Designing a nanobody against a bacterial galactosyldiacylglycerol synthase

The target is a bacterial galactosyldiacylglycerol synthase, or possibly one domain of it: MIKLKDKDTGLALDSITEEHLKFLVDQLEEESDEDQDYYLNQTTVDLFAAVDGADPALIDVLRKALNGREEMEIVWSRT

The starting nanobody, numbered sequentially rather than by an antibody scheme, is: EVQLVESGGGLVQAGGSLRLSCVASGIDVEKNILAWYRQPPGNERDWVATILRETILYADSVKGRFTVSRDNAKNTLYLQMNSLEPEDTATYYCWDNKHRIWGQGTLVTVSS

A model of the two together, with the target as the first chain:
Amino acid sequence: MIKLKDKDTGLALDSITEEHLKFLVDQLEEESDEDQDYYLNQTTVDLFAAVDGADPALIDVLRKALNGREEMEIVWSRT
Amino acid sequence: EVQLVESGGGLVQAGGSLRLSCVASGIDVEKNILAWYRQPPGNERDWVATILRETILYADSVKGRFTVSRDNAKNTLYLQMNSLEPEDTATYYCWDNKHRIWGQGTLVTVSS
Repeated sequence: MIKLKDKDTGLALDSITEEHLKFLVDQLEEESDEDQDYYLNQTTVDLFAAVDGADPALIDVLRKALNGREEMEIVWSRT
Repeated sequence: EVQLVESGGGLVQAGGSLRLSCVASGIDVEKNILAWYRQPPGNERDWVATILRETILYADSVKGRFTVSRDNAKNTLYLQMNSLEPEDTATYYCWDNKHRIWGQGTLVTVSS
């Protein structure tokens, strides 16, 4: 299970699955798995929603994390 | 280090076309989320389009008129703008989502 946090507030966000994290990493083709924070904005979430194979549950988590904001940064970790 | 350099802006008459370029250094345009934004004179930056690999989203105001493409060999992102309207007048910026880096911008002026 992957834990998410709002980087600026430190508040815990919804958890995501390993499959969700793999989707994010695969879409972004990260050079290193040590990049555990991501900048999100509304257009990025919309982009992910448009990718074939996107899980609506992941998209819902990301939209809820933004909570009407234009942008934020999330941090994840494995438990 | 990551750098984005836009070019190709200029003066064009309404109904005309321009192609903008964004040359990237320090990132791979094929593998990163990149976007075009624009800032009309005296206004805030507006989103134009976002691309990741083969998935592209456009703002409703530009759908059917603007096309994003890239040349991986030149590590360059393009914005083909057709059927330009005076309302498209703005400084156009390339954006890299991961590093939150803007280019310098390139001015497009569409005259009526």

All structures and binding effects here are computed, so treat them as plausible estimates rather than measurements.

How would you characterise the impact of the binder mutations Thr50→Val + Lys98→Arg on the bound state? It is predicted to be essentially unaltered, so the starting design remains the incumbent, the best design so far. In CDR2, Val50 keeps threonine's contact with target Leu47 and adds Thr43. In CDR3, Arg98 stays positive but moves its salt bridge from target Glu30 to Glu29, perhaps an even trade.

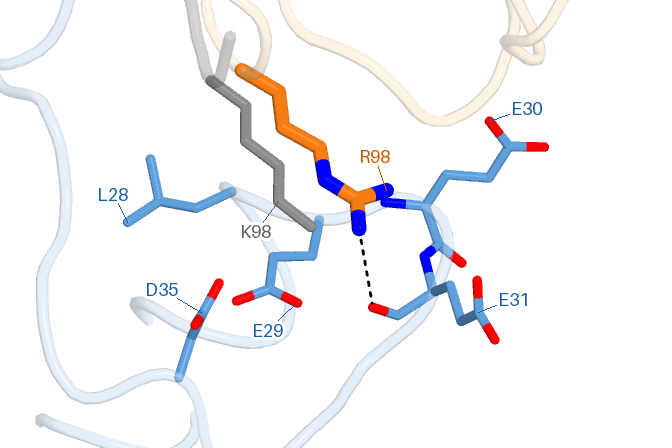
Binder Lys98→Arg, with the old side chain gray, the new one orange, and target residues including Glu29 and Glu30 blue. Each close-up shows one of several predicted models, with close polar atoms joined by dashes; the description keeps to bonds found in a majority of the models.

Does Thr55→Tyr weaken binding? No, it strengthens predicted binding, and this mutant becomes the incumbent. The CDR2 threonine lies against target Leu47, Ala50 and Val51. Tyrosine gives up Leu47 but reaches Asp52, hydrogen-bonding to its backbone and side chain. A ring tipped with a hydroxyl seems to suit this nonpolar patch with an acidic edge, even though binder Lys98 loses its salt bridge to target Glu30.

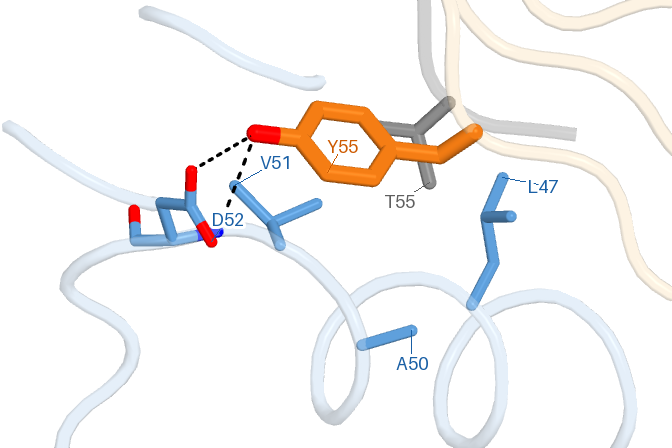
Binder Thr55→Tyr beside target Leu47, Ala50, Val51 and Asp52.

Is the Asn97→His mutant a poorer binder than the incumbent? No, it is predicted to be better, and it is carried forward. In CDR3, histidine retains asparagine's contact with target Tyr39 and hydrogen bond to Thr44. It also packs against Thr44 and bonds to the Tyr39 backbone, which may explain the gain. Elsewhere, binder Asp28 and Asn32 form hydrogen bonds with target Glu30.

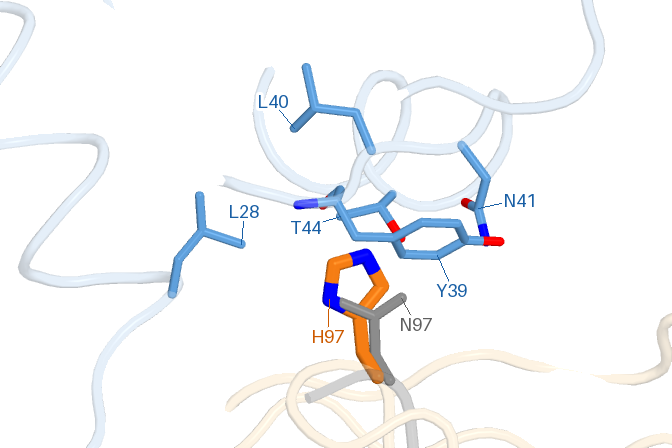
Binder Asn97→His near target Tyr39, Leu40 and Thr44.

Does the Arg100→Leu mutant hold on to the target more tightly? Seemingly not; its modelled grip loosens, and arginine stays. Either side chain at this CDR3 position rests against target Tyr39, but only arginine can form the salt bridge with target Glu73. Losing that charge pair is the likeliest cause, although some CDR1 contacts with target Glu30 also disappear.

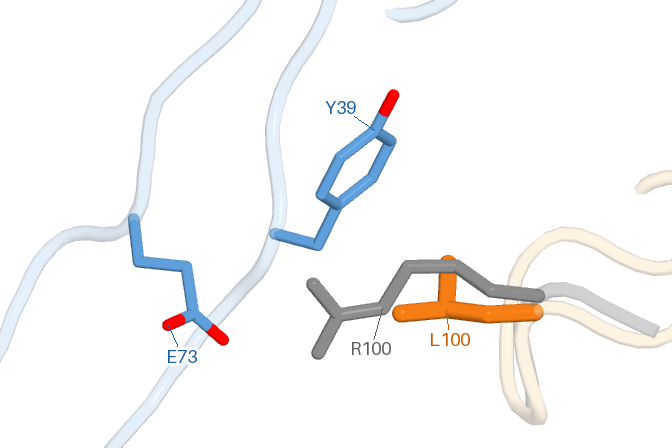
Binder Arg100→Leu with target Tyr39 and Glu73.

Would you expect Tyr55→Thr to destabilise the complex? Yes, the complex is predicted to be less stable, so tyrosine is kept. Restoring the original CDR2 residue recovers contact with target Leu47 but forfeits the hydrogen bonds to Asp52. The advantage of tyrosine therefore persists with His97 present in the binder.

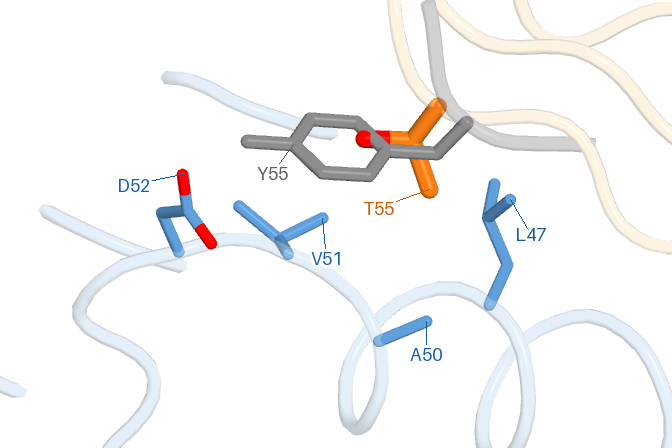
Binder Tyr55→Thr beside target Leu47, Ala50, Val51 and Asp52.

Rank Tyr55→Asn against the incumbent: which binds more strongly? The incumbent does, by a wide predicted margin. Asparagine touches only target Val51, letting go of Ala50 and Asp52, and binder Arg53 loses a hydrogen bond to target Gln27. Asparagine is probably too short to bond where tyrosine does and too polar to cover the patch well.

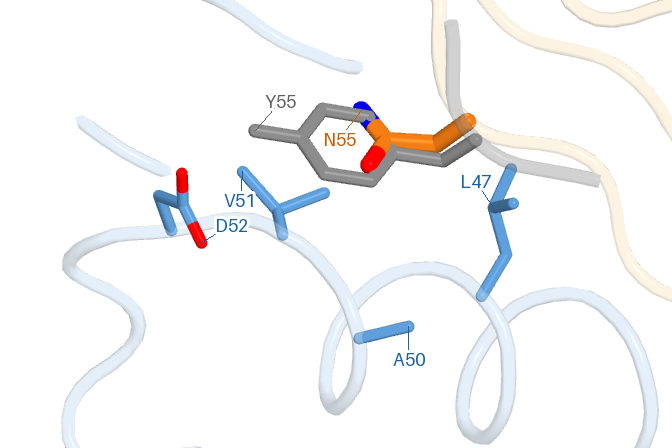
Binder Tyr55→Asn with target Ala50, Val51 and Asp52.

What do Asn32→His + Leu57→Ile do to the bound state? Its computed stability barely changes, and neither mutation is kept. In CDR2, isoleucine sits against target Asp46 and Leu47 as leucine does. In CDR1, His32 lacks asparagine's hydrogen bond to target Glu30 and finds no lasting partner. Binder Asp28 also loses its backbone bond to that glutamate but escapes its negative charge, so the effects may cancel.

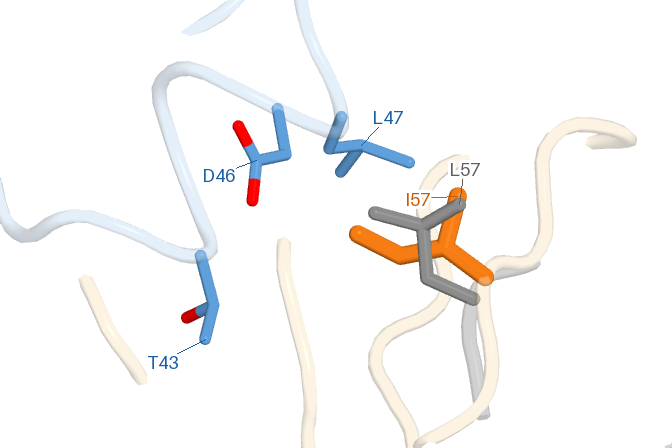
Binder Leu57→Ile near target Thr43, Asp46 and Leu47.

Does Asp28→Glu weaken binding? No, predicted binding looks unaffected, and the incumbent stands. Either acid in this CDR1 position hydrogen-bonds to target Glu30 through its own backbone, while placing one negative charge near another. Lengthening the side chain removes neither the bond nor the likely repulsion.

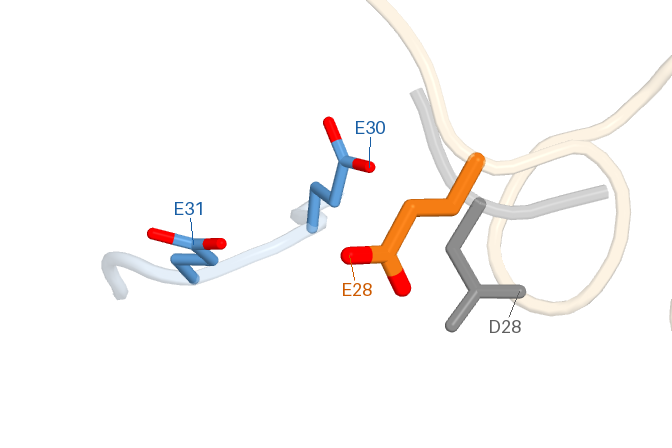
Binder Asp28→Glu with target Glu30 and Glu31.

Is the Ile51→Leu mutant a poorer binder than the incumbent? No, it is modelled as equivalent, and isoleucine stays. This CDR2 residue only grazes target Leu47 in either form, so rearranging its branches presumably matters little. Neighbouring binder Thr50 gains contact with the same leucine, to no evident benefit.

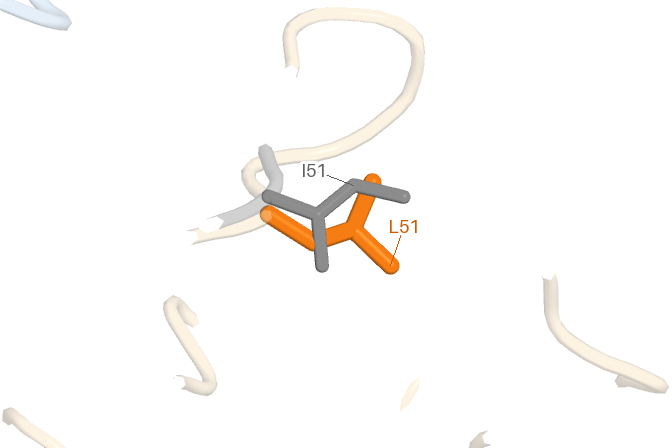
Binder Ile51→Leu, with no target residue near enough to draw.

Does the Tyr55→Met mutant grip the target more tightly? Seemingly not; it fares far worse in the prediction and is dropped. No reliable bound arrangement emerges, so its contacts cannot be read. Flexible methionine has neither the ring nor the hydroxyl of tyrosine, and plausibly cannot replace its hold on target Ala50, Val51 and Asp52.

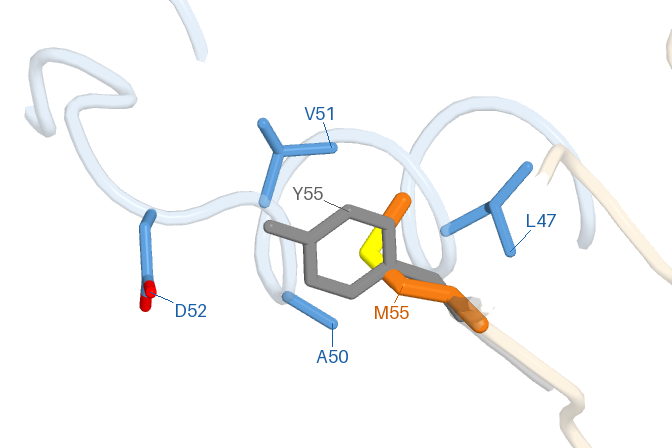
Binder Tyr55→Met shown with target Leu47, Ala50, Val51 and Asp52.

Would you expect Leu57→Asn + His97→Lys to destabilise the complex? Yes, a large destabilisation is predicted, and both are discarded. The binder can no longer be placed with confidence. Asparagine removes a hydrophobic partner for target Leu47, while lysine puts a flexible, charged chain where histidine bonds to target Tyr39 and Thr44. Either could be costly, and this mutant cannot separate them.

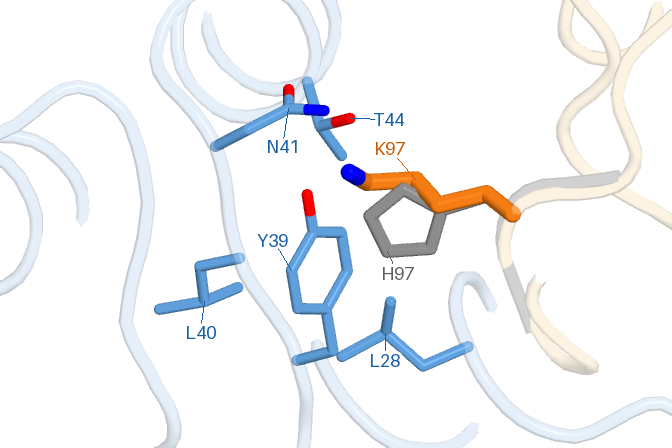
Binder His97→Lys, overlaid on the incumbent's pose, with target Tyr39, Leu40 and Thr44.

Which binds more strongly, the Ile27→Leu mutant or the incumbent? Neither; their predictions look equivalent, and the incumbent remains. Both side chains merely brush target Glu30 from CDR1. As at binder position 51, a conservative swap on the fringe of the interface seems to have little to gain or lose.

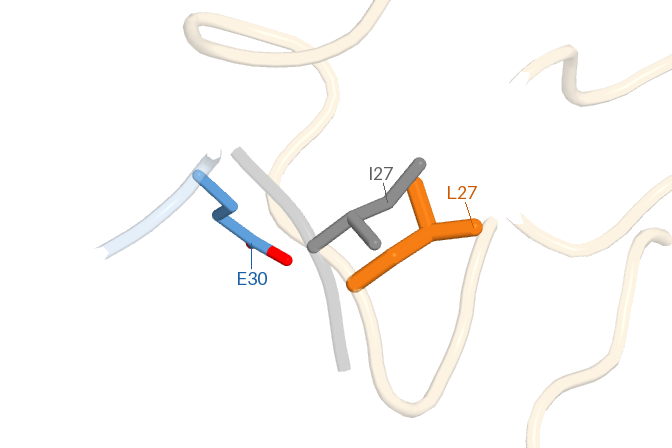
Binder Ile27→Leu near target Glu30.

How would you describe the effect of Ile27→Val + Tyr55→Val on the bound state? It is predicted to be destabilised, so neither is adopted. Binder position 27 stays at the margin of target Glu30. Val55 behaves like the similarly shaped threonine, touching target Leu47, Ala50 and Val51 without bonding to Asp52. That resemblance makes position 55 the likelier cause, though the mutations are not tested apart.

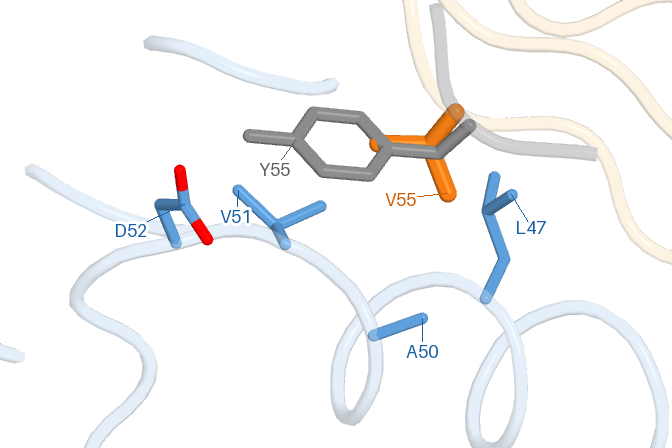
Binder Tyr55→Val beside target Leu47, Ala50, Val51 and Asp52.

Does His97→Trp weaken binding? Yes, predicted binding falls sharply, and histidine stays. Yet tryptophan keeps the hydrogen bonds to the target's Tyr39 backbone and Thr44, and even reaches Leu28, so the local contacts do not explain the result. Its bulk may shift the binder, since CDR1 loses its hydrogen bonds to target Glu30, but the same loss is tolerated in Asn32→His + Leu57→Ile.

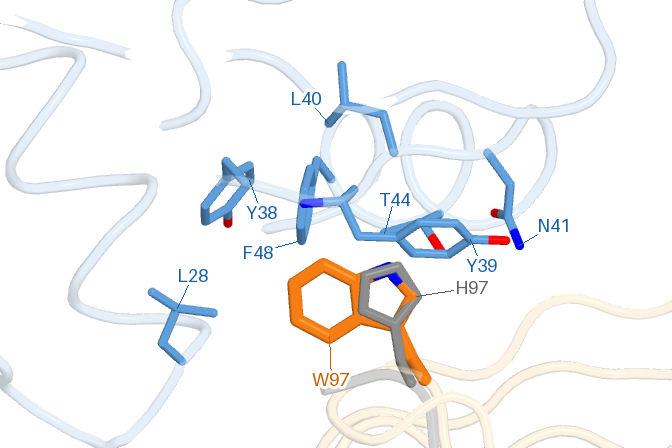
Binder His97→Trp among target Leu28, Tyr39, Thr44 and Phe48.

Is the Tyr55→Trp mutant a poorer binder than the incumbent? Yes, it is predicted to be much poorer and is set aside. The larger ring contacts only target Val51, losing Ala50 and the bonds to Asp52, and CDR1 again loses its hydrogen bonds to target Glu30. Being aromatic is apparently not enough; tyrosine's shape and hydroxyl probably both count.

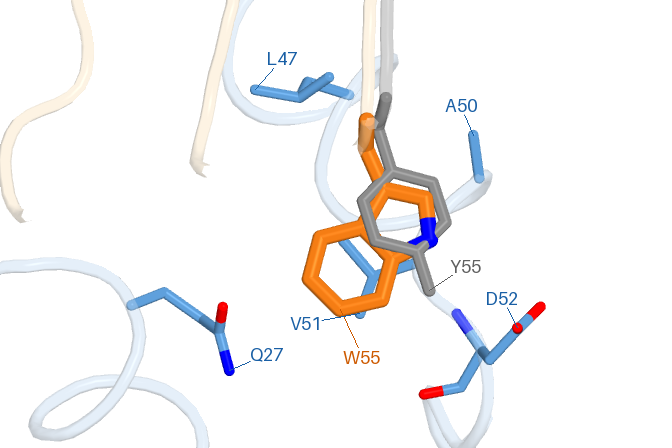
Binder Tyr55→Trp with target Gln27, Ala50, Val51 and Asp52.

Does the Thr50→Gln mutant hold the target more tightly? Seemingly not; its computed grip stays similar, and threonine is retained. In the incumbent, this CDR2 residue scarcely reaches target Thr43 and Leu47. Glutamine packs against both and hydrogen-bonds to Thr43 and Thr44. The new bonds may only repay the cost of taking a flexible, polar side chain out of water.

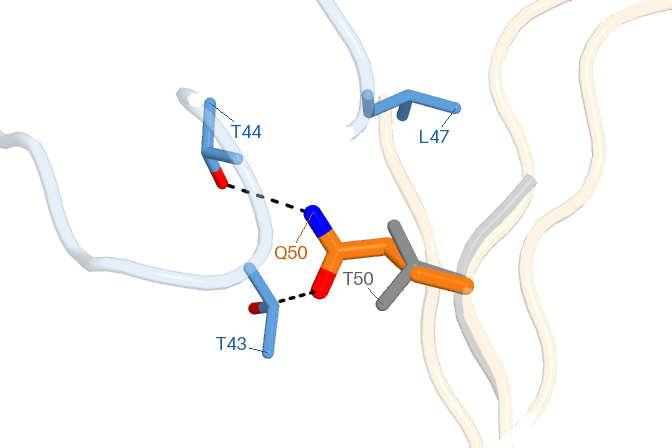
Binder Thr50→Gln near target Thr43, Thr44 and Leu47.

Would you expect Asp28→Ile + Trp95→Phe to destabilise the complex? No, the complex is predicted to be stabilised, and this mutant becomes the incumbent. In CDR1, Ile28 keeps the backbone hydrogen bond to target Glu30 and replaces a close pairing of negative charges with packing. In CDR3, Phe95 lies against target Tyr39 as tryptophan does. Relief of repulsion is an attractive explanation, but neither mutation can be credited alone.

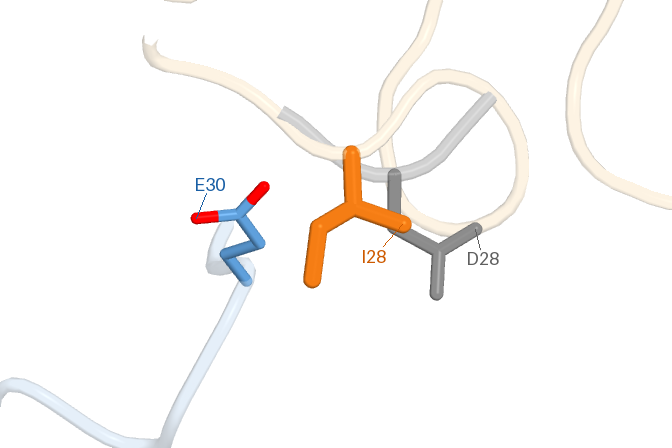
Binder Asp28→Ile beside target Glu30.

Rank His97→Gln against the incumbent: which binds more strongly? The incumbent is predicted to be far stronger and keeps its place. Glutamine still bonds to target Thr44 but loses the Tyr39 backbone bond and the contact histidine now makes with Leu40. Binder Ile28 and Lys31 also part from target Glu30. Since tryptophan keeps the Tyr39 bond and still fares badly, histidine's advantage probably combines bonding with compact shape.

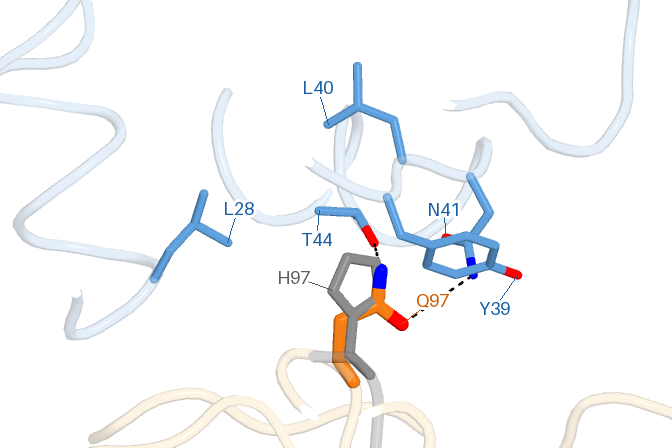
Binder His97→Gln near target Tyr39, Leu40 and Thr44.

The best design overall carries Asp28→Ile + Thr55→Tyr + Trp95→Phe + Asn97→His. It is predicted to bind far better than the starting nanobody, with moderate confidence in the modelled interface.

Its sequence is: EVQLVESGGGLVQAGGSLRLSCVASGIIVEKNILAWYRQPPGNERDWVATILREYILYADSVKGRFTVSRDNAKNTLYLQMNSLEPEDTATYYCFDHKHRIWGQGTLVTVSS

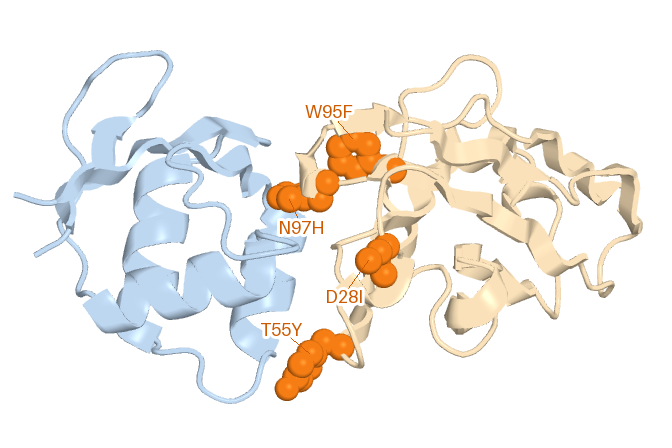
The final complex, with the target pale blue, the binder pale orange, and side chains that differ from the start as orange spheres.

What does this target want from a binder? The predictions most clearly favor tyrosine at binder position 55, covering target Ala50 and Val51 while bonding to Asp52, and histidine at 97, bonding to the target's Tyr39 backbone and Thr44. They also favor a positive arginine at binder position 100, opposite target Glu73. As a pair, an uncharged Ile28 beside target Glu30 and an aromatic Phe95 against target Tyr39 are preferred. A branched hydrophobic residue at binder position 57 appears to suit target Leu47, while the swaps at binder positions 50 and 51 make little difference.

The predictions argue against replacing binder Tyr55 or His97, whether with smaller, larger or more flexible side chains, and against giving up the salt bridge to target Glu73. An acid next to target Glu30 is probably also best avoided. Extra contacts alone do not ensure better predicted binding, which seems to depend on size, charge and hydrogen-bond geometry fitting together.